# Reshaping a nanobody against a DUF3467 protein

The target is a DUF3467 domain-containing protein from a Chloroflexota bacterium, possibly just one domain of it.

Target sequence: MEADPELITIVEGPPPEFRTVNDEWMYSLLDSARPFFISLCQVRSLKGQILMERCQRTWHAQRSIHLDFPTMSGLRKQLEIVAAKYEALPEGDLLNLWVRHQPQDIQDNMPRRADEDEA

Its site combines helix residues, including W25, L29 and the stretch from Q49 to H60, with strand residues V82 to E87 and W98.

Starting nanobody, numbered sequentially: DVQLVESGGGLVQPGGSLRLSCAASGRSISAFIMGWFRQAPGKAREFVVAIYSDGSTDDAVSLEGRFTISRDNAKNTVYLQINSLRPEDTAVYYCASRELFNPRLPLRPENFDYWGQGTLVTVSS

The predicted pose of the binder on its target:
């Protein structure tokens, strides 16, 4: 029996927002054979360290793990998580998840500026 | 933002044991990958062992179990237990930390964020 894909599921709260990022370390994630983008999703969660450790265990097993999230339209999507970082901050813990995607995969979850919507 | 200070190095005889400590300050290391590296004279710094936040470990090159990493989150400290020391274990041992979990970044020196100054282990024959 094939195992189901490993997921981190966002079930509560508003749809997550993504920010395309350009940190120097992220160039090691890019693949010249196929273009894709890396975007950051930040999640406030008391279980964030447990979730990051699940990512690590999944990757040690040479399997992928995906972020399962709702779009602003209400449809759900899944994007591969390629990196994770947990921060214990005074204002609350922050789970940073980097996802790999094509440009159209997160358009419904990116904030748009008013000047960018002018036509 | 993380300062790492190694201690416990010294002169030991072959077959002996040594425990190195790495005290961290500035931030909690409970969610970090913590690693030990070593650099023998005239050689590149090489990976020895790492511990993940869930307590699992990776040994880069050793199948013998002579190097054991452990973590004490209450003391914000990691340890390296070295058993059955050999002259080829003579090196400066470095503690390093990495916040980012990324399976495509190997456990190499350039992929760690903060470093201690090192502690010398000499194994005399």
């Amino acid at each position: 029996m094939e195992a189901d894909p490993e997921l981190i599921t966002i079930v509560e709260g508003p749809p997550p927002e993504f920010r395309t990022v350009n940190d120097e370390w992220m160039y090691s994630l890019l693949d010249s054979a196929r273009p894709f983008f890396i975007s950051l999703c930040q999640v406030r969660s008391l279980k964030g360290q447990i979730l990051m450790e699940r990512c690590q265990r999944t990757w040690h097993a040479q399997r992928s793990i995906h972020l399962d999230f709702p779009t602003m339209s209400g449809l759900r999507k899944q994007l591969e998580i390629v990196a994770a970082k947990y921060e214990a901050l005074p204002e609350g813990d922050l789970l940073n998840l980097w996802v790999r995607h094509q440009p159209q995969d997160i358009q419904d979850n990116m904030p748009r500026r008013a000047d960018e919507d002018e036509a | 933002d993380v300062q790492l200070v190694e201690s416990g190095g010294g002169l030991v005889q072959p077959g002996g044991s040594l425990r190195l400590s790495c005290a961290a300050s500035g931030r909690s290391i409970s969610a970090f990958i913590m690693g030990w590296f070593r650099q023998a004279p005239g050689k590149a710094r090489e990976f020895v062992v790492a511990i993940y936040s869930d307590g699992s470990t990776d040994d880069a090159v050793s199948l013998e179990g002579r190097f054991t990493i452990s973590r004490d989150n209450a003391k914000n400290t990691v340890y390296l237990q070295i058993n059955s020391l050999r002259p080829e274990d003579t090196a400066v041992y470095y503690c390093a930390s990495r916040e980012l979990f990324n399976p495509r970044l190997p456990l190499r020196p350039e992929n760690f964020d903060y470093w201690g100054q090192g502690t010398l282990v000499t194994v005399s024959s």

All structures and outcomes here are a model's predictions, untested by experiment. Each round makes swaps in the template, the best binder so far, and only an improvement replaces it.

## Round 1: Y52A + S56D

For binding the target, is Y52A + S56D an upgrade or a downgrade? A large predicted downgrade.

In the template's CDR2, Y52 lies against target Q56 and H60 and hydrogen-bonds to H60, while S56 bonds to Q56. The variant has no dependable placement. Removing the ring and adding a charge could each be responsible.

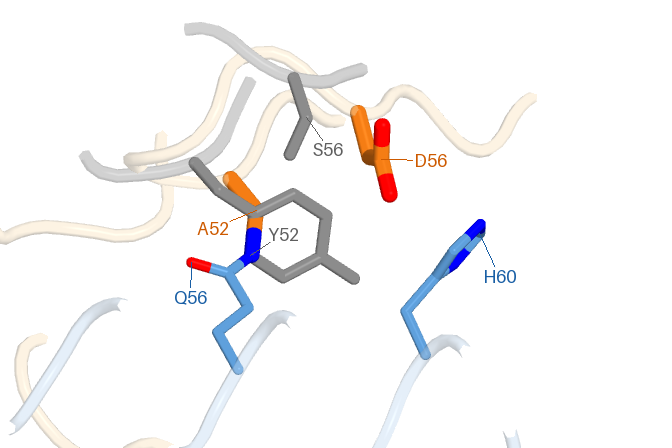
Y52A + S56D beside target Q56 and H60, with old side chains gray, new ones orange and target residues blue. Throughout, dashed lines are the polar contacts of just the one model drawn; the discussion ignores those that don't recur across predictions.

## Round 2: L100F + N102G

Does L100F + N102G help or harm binding? It is predicted to do severe harm.

In CDR3, L100 rests against target W25 and W98, and N102 against A83. The model cannot confidently dock the variant. Phenylalanine may crowd the tryptophans, or glycine may loosen the loop.

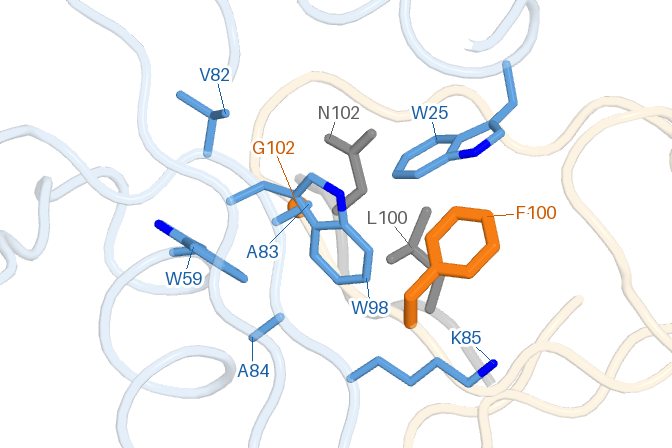
L100F + N102G with target W25, A83 and W98.

## Round 3: Y52R + F101Y

Is Y52R + F101Y better than the template, worse, or the same? Its predicted binding is far worse.

R52 only grazes target Q56, giving up tyrosine's hold on H60. CDR3's Y101 keeps phenylalanine's contacts with target M52 and Q56 and its backbone bond to A84, adding W59 and a hydrogen bond to Q56. Binder S30 and S53 lose their contacts with target Q49 and E53, respectively. The weakened CDR2 contact may outweigh the gains.

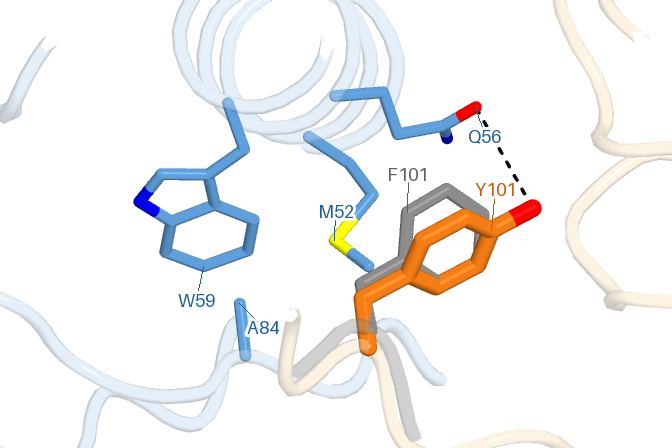
F101Y with target M52, Q56, W59 and A84.

## Round 4: Y52W + S56A

Would Y52W + S56A make a poorer binder? No, a better one by prediction, and it becomes the template.

W52 still covers target Q56 and H60, without tyrosine's hydrogen bond. A56 trades serine's bond to Q56 for contact with H60. Binder S53 and D54 gain backbone hydrogen bonds to Q56, and D54 also bonds to H60, although contacts with target Q49, Y86 and E53 are lost elsewhere. A broad ring beside a small side chain may seat CDR2 better on the helix, but neither swap can be credited alone.

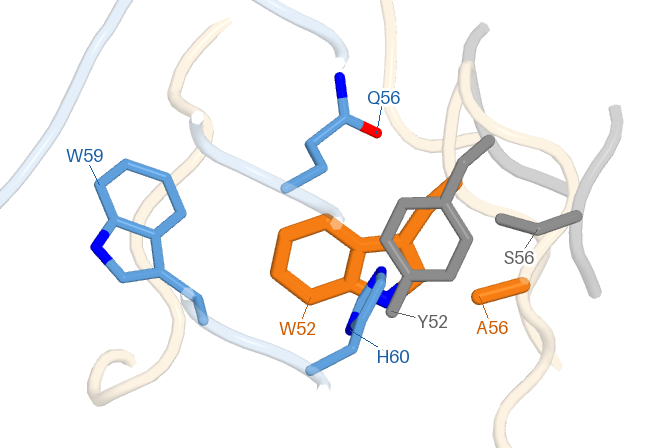
Y52W + S56A with target Q56, W59 and H60.

## Round 5: F101Y + N102Y

Does F101Y + N102Y give a better, worse or equivalent binder? A much worse one, the model predicts.

Binder F101 touches the target's helix while pairing its backbone with strand residue A84, and N102 sits against A83. No reliable pose emerges with two tyrosines here, perhaps because their added bulk disturbs that pairing.

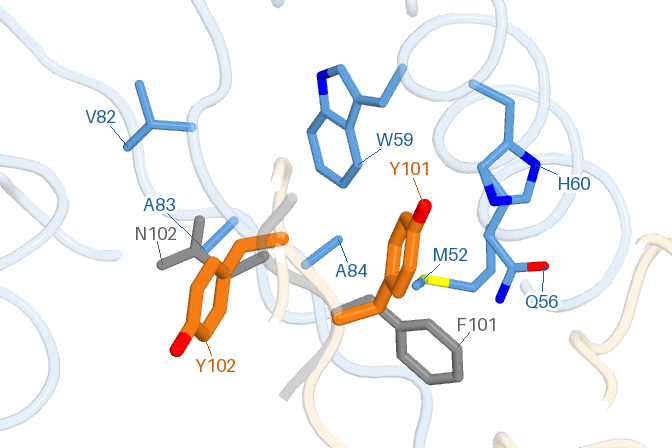
F101Y + N102Y with target M52, Q56, A83 and A84.

## Round 6: S53R + D54E

Is S53R + D54E an improvement or a regression in binding? A major predicted regression.

The template's S53 and D54 both hydrogen-bond to target Q56, and D54 also bonds to H60. The variant's position is uncertain. Glutamate preserves aspartate's charge, but these longer side chains may overshoot a close-range network.

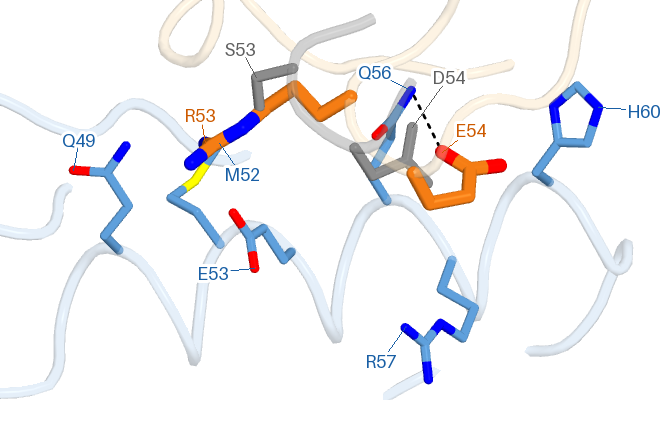
S53R + D54E with target E53, Q56, R57 and H60.

## Round 7: D54Y + F101W

Is D54Y + F101W an upgrade or a downgrade? A steep downgrade in predicted binding.

Y54 lies along target Q56, R57 and H60 and still bonds to H60, but loses aspartate's E53 contact and backbone bond to Q56. W101 keeps the A84 pairing while exchanging target M52 for W59. New contacts form elsewhere, yet binder A56, L100 and L105 part from target H60, A83 and W25, respectively. The larger rings seem to shift the whole fit.

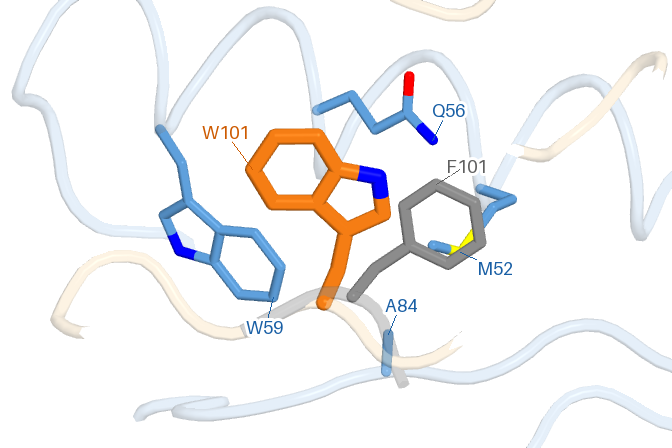
F101W with target M52, Q56, W59 and A84.

## Round 8: W52V + P103Y

Does W52V + P103Y help or harm binding? It harms predicted binding greatly.

Binder W52 covers target Q56 and H60, and P103 meets W59. The variant cannot be placed with confidence. Valine offers much less surface, and replacing proline may remove a restraint that shapes CDR3.

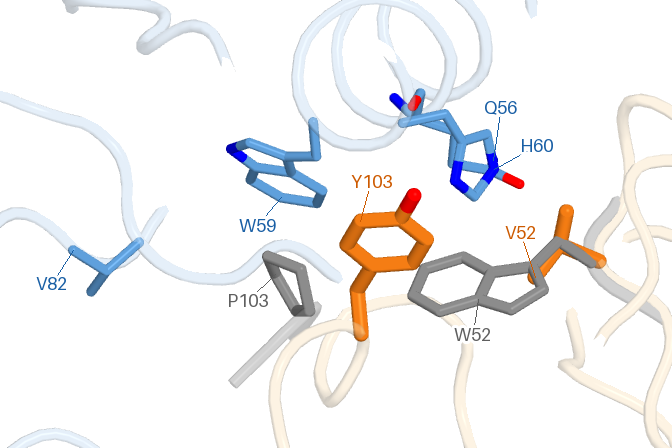
W52V + P103Y, overlaid on the template's pose, with target Q56, W59 and H60.

## Round 9: S30F + R104H

Does S30F + R104H bind better, worse or the same? Better, according to the model, and both swaps enter the template.

In CDR1, S30 only brushes target Q49, whereas F30 spreads across Q49, M52, E53 and Y86. In CDR3, H104 keeps arginine's contact with target L29, giving up a salt bridge to D31 but avoiding a like-charge encounter with target R100. Binder D54 gains a bond to the backbone of target R57. More buried surface and less repulsion are both plausible contributors.

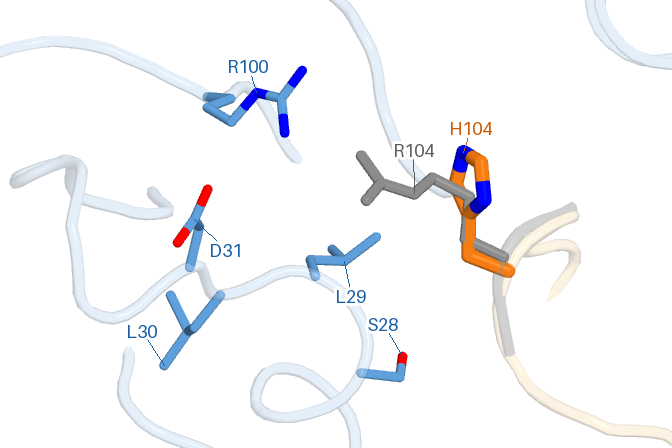
R104H with target L29, D31 and R100.

## Round 10: D54N + F101Y

Would D54N + F101Y make a poorer binder? Yes, a far poorer one by prediction.

N54 retains its contact and backbone bond with target Q56, but loses aspartate's links to E53, R57 and H60. Y101 keeps the A84 backbone bond and reaches target W59, while binder F30 slips off M52 and E53. Aspartate's charge may matter near R57 and H60, though tyrosine could share the blame.

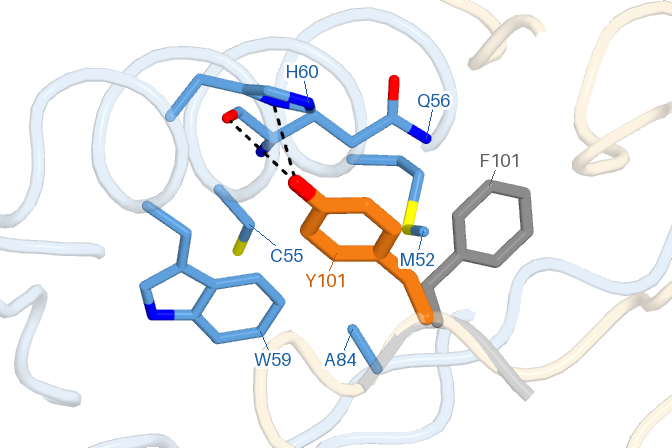
F101Y with target M52, Q56, W59 and A84.

## Round 11: N102Q + H104W

Is N102Q + H104W a better, worse or equivalent binder? It is expected to be much worse.

The template's N102 nestles against target W25 and A83, and H104 against L29. Both replacements are larger, so crowding is possible, but without a trustworthy pose the contacts cannot explain the result.

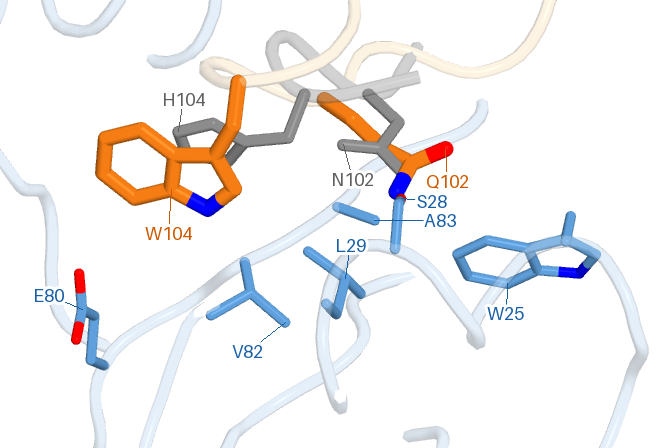
N102Q + H104W with target W25, L29 and A83.

## Round 12: R27Y + L105P

Is R27Y + L105P an improvement or a regression? A large regression in modelled binding.

CDR1's R27 only skims target Y86 and E87, while CDR3's L105 rests on W25. The model finds no convincing arrangement. Proline could shorten that greasy contact and bend the loop, although R27Y cannot be ruled out.

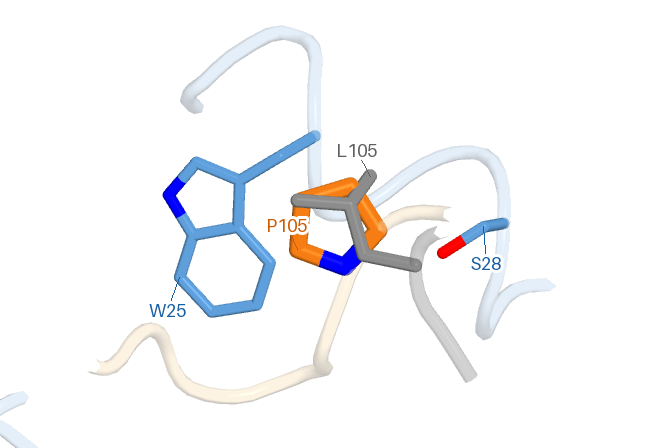
L105P, overlaid on the template's pose, with target W25 and S28.

## Round 13: S53P + F101L

Is S53P + F101L an upgrade or a downgrade? A sharp predicted downgrade.

Binder S53 bonds to target Q56 through its backbone, and F101 fits against M52, Q56 and A84. The variant docks unreliably. Proline has no backbone NH to donate, and leucine lacks phenylalanine's flat face, so either loop could suffer.

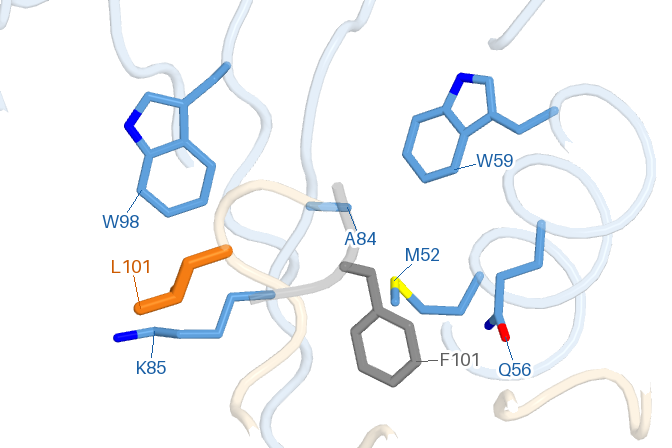
F101L, overlaid on the template's pose, with target M52, Q56 and A84.

## Round 14: W52Y + H104R

Does W52Y + H104R help or harm binding? It is predicted to harm it badly.

Both swaps restore starting residues. Y52 still touches target Q56 and H60, but R104 loses histidine's L29 contact and again approaches target R100. Binder A31 regains target Y86, while F30 leaves M52 and E53, and S53 loses its bond to Q56. This suggests that at least one of W52 and H104 supports the wider interface.

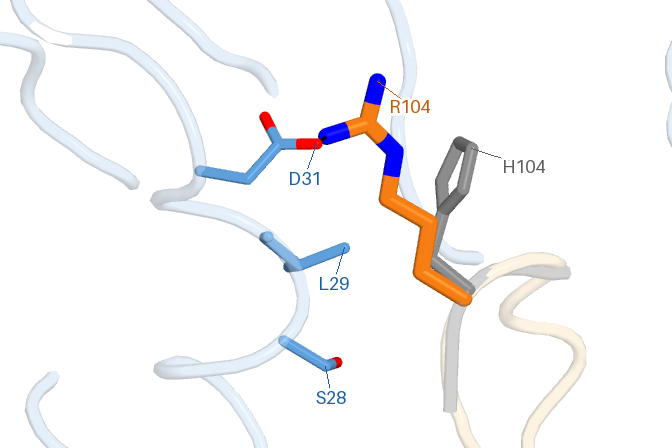
H104R with target S28, L29 and D31.

## Round 15: F101L + P103E

Is F101L + P103E better, worse or the same? Far worse in predicted binding.

The template's F101 spans target M52, Q56 and A84, and P103 leans on W59. The variant has no clear pose. It loses an aromatic ring and replaces a rigid, nonpolar residue with a flexible acid, either of which may suit this largely hydrophobic patch poorly.

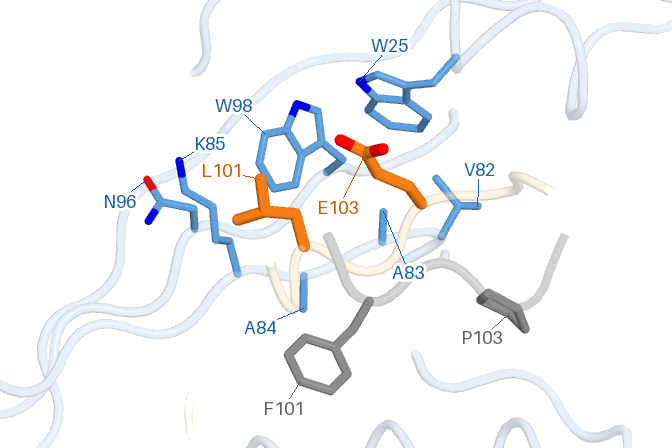
F101L + P103E, overlaid on the template's pose, with target A83, A84 and W98.

## What this target wants

The best design comes from round 9 and carries S30F + Y52W + S56A + R104H. Its predicted binding is far better than the start's, with a confidently modelled interface.

Final sequence: DVQLVESGGGLVQPGGSLRLSCAASGRSIFAFIMGWFRQAPGKAREFVVAIWSDGATDDAVSLEGRFTISRDNAKNTVYLQINSLRPEDTAVYYCASRELFNPHLPLRPENFDYWGQGTLVTVSS

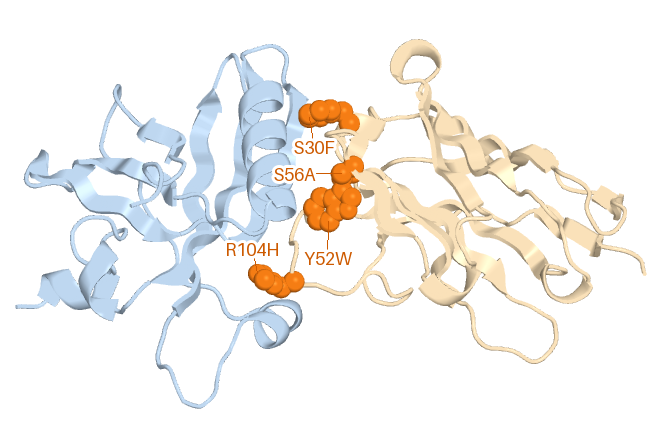
The final complex, with the target pale blue, the binder pale orange and side chains that differ from the start as orange spheres.

The predictions favor aromatic residues on the target's helix: F30 across Q49, M52 and E53, reaching strand residue Y86, and W52 over Q56 and H60. Beside W52 they favor short side chains, with binder S53 and D54 supplying hydrogen bonds and A56 touching H60.

In CDR3, they favor F101 against target M52 and Q56, its backbone paired with A84. Around it, nonpolar L100, P103 and L105 meet the target's tryptophans, compact N102 fits against W25 and A83, and H104 touches L29 without arginine's strong positive charge.

The predictions argue against losing the ring at binder position 52, enlarging 53 or 54, neutralizing D54, or replacing F101, even with tyrosine. Because every swap comes paired with another, these cautions are firmest for the combinations tried.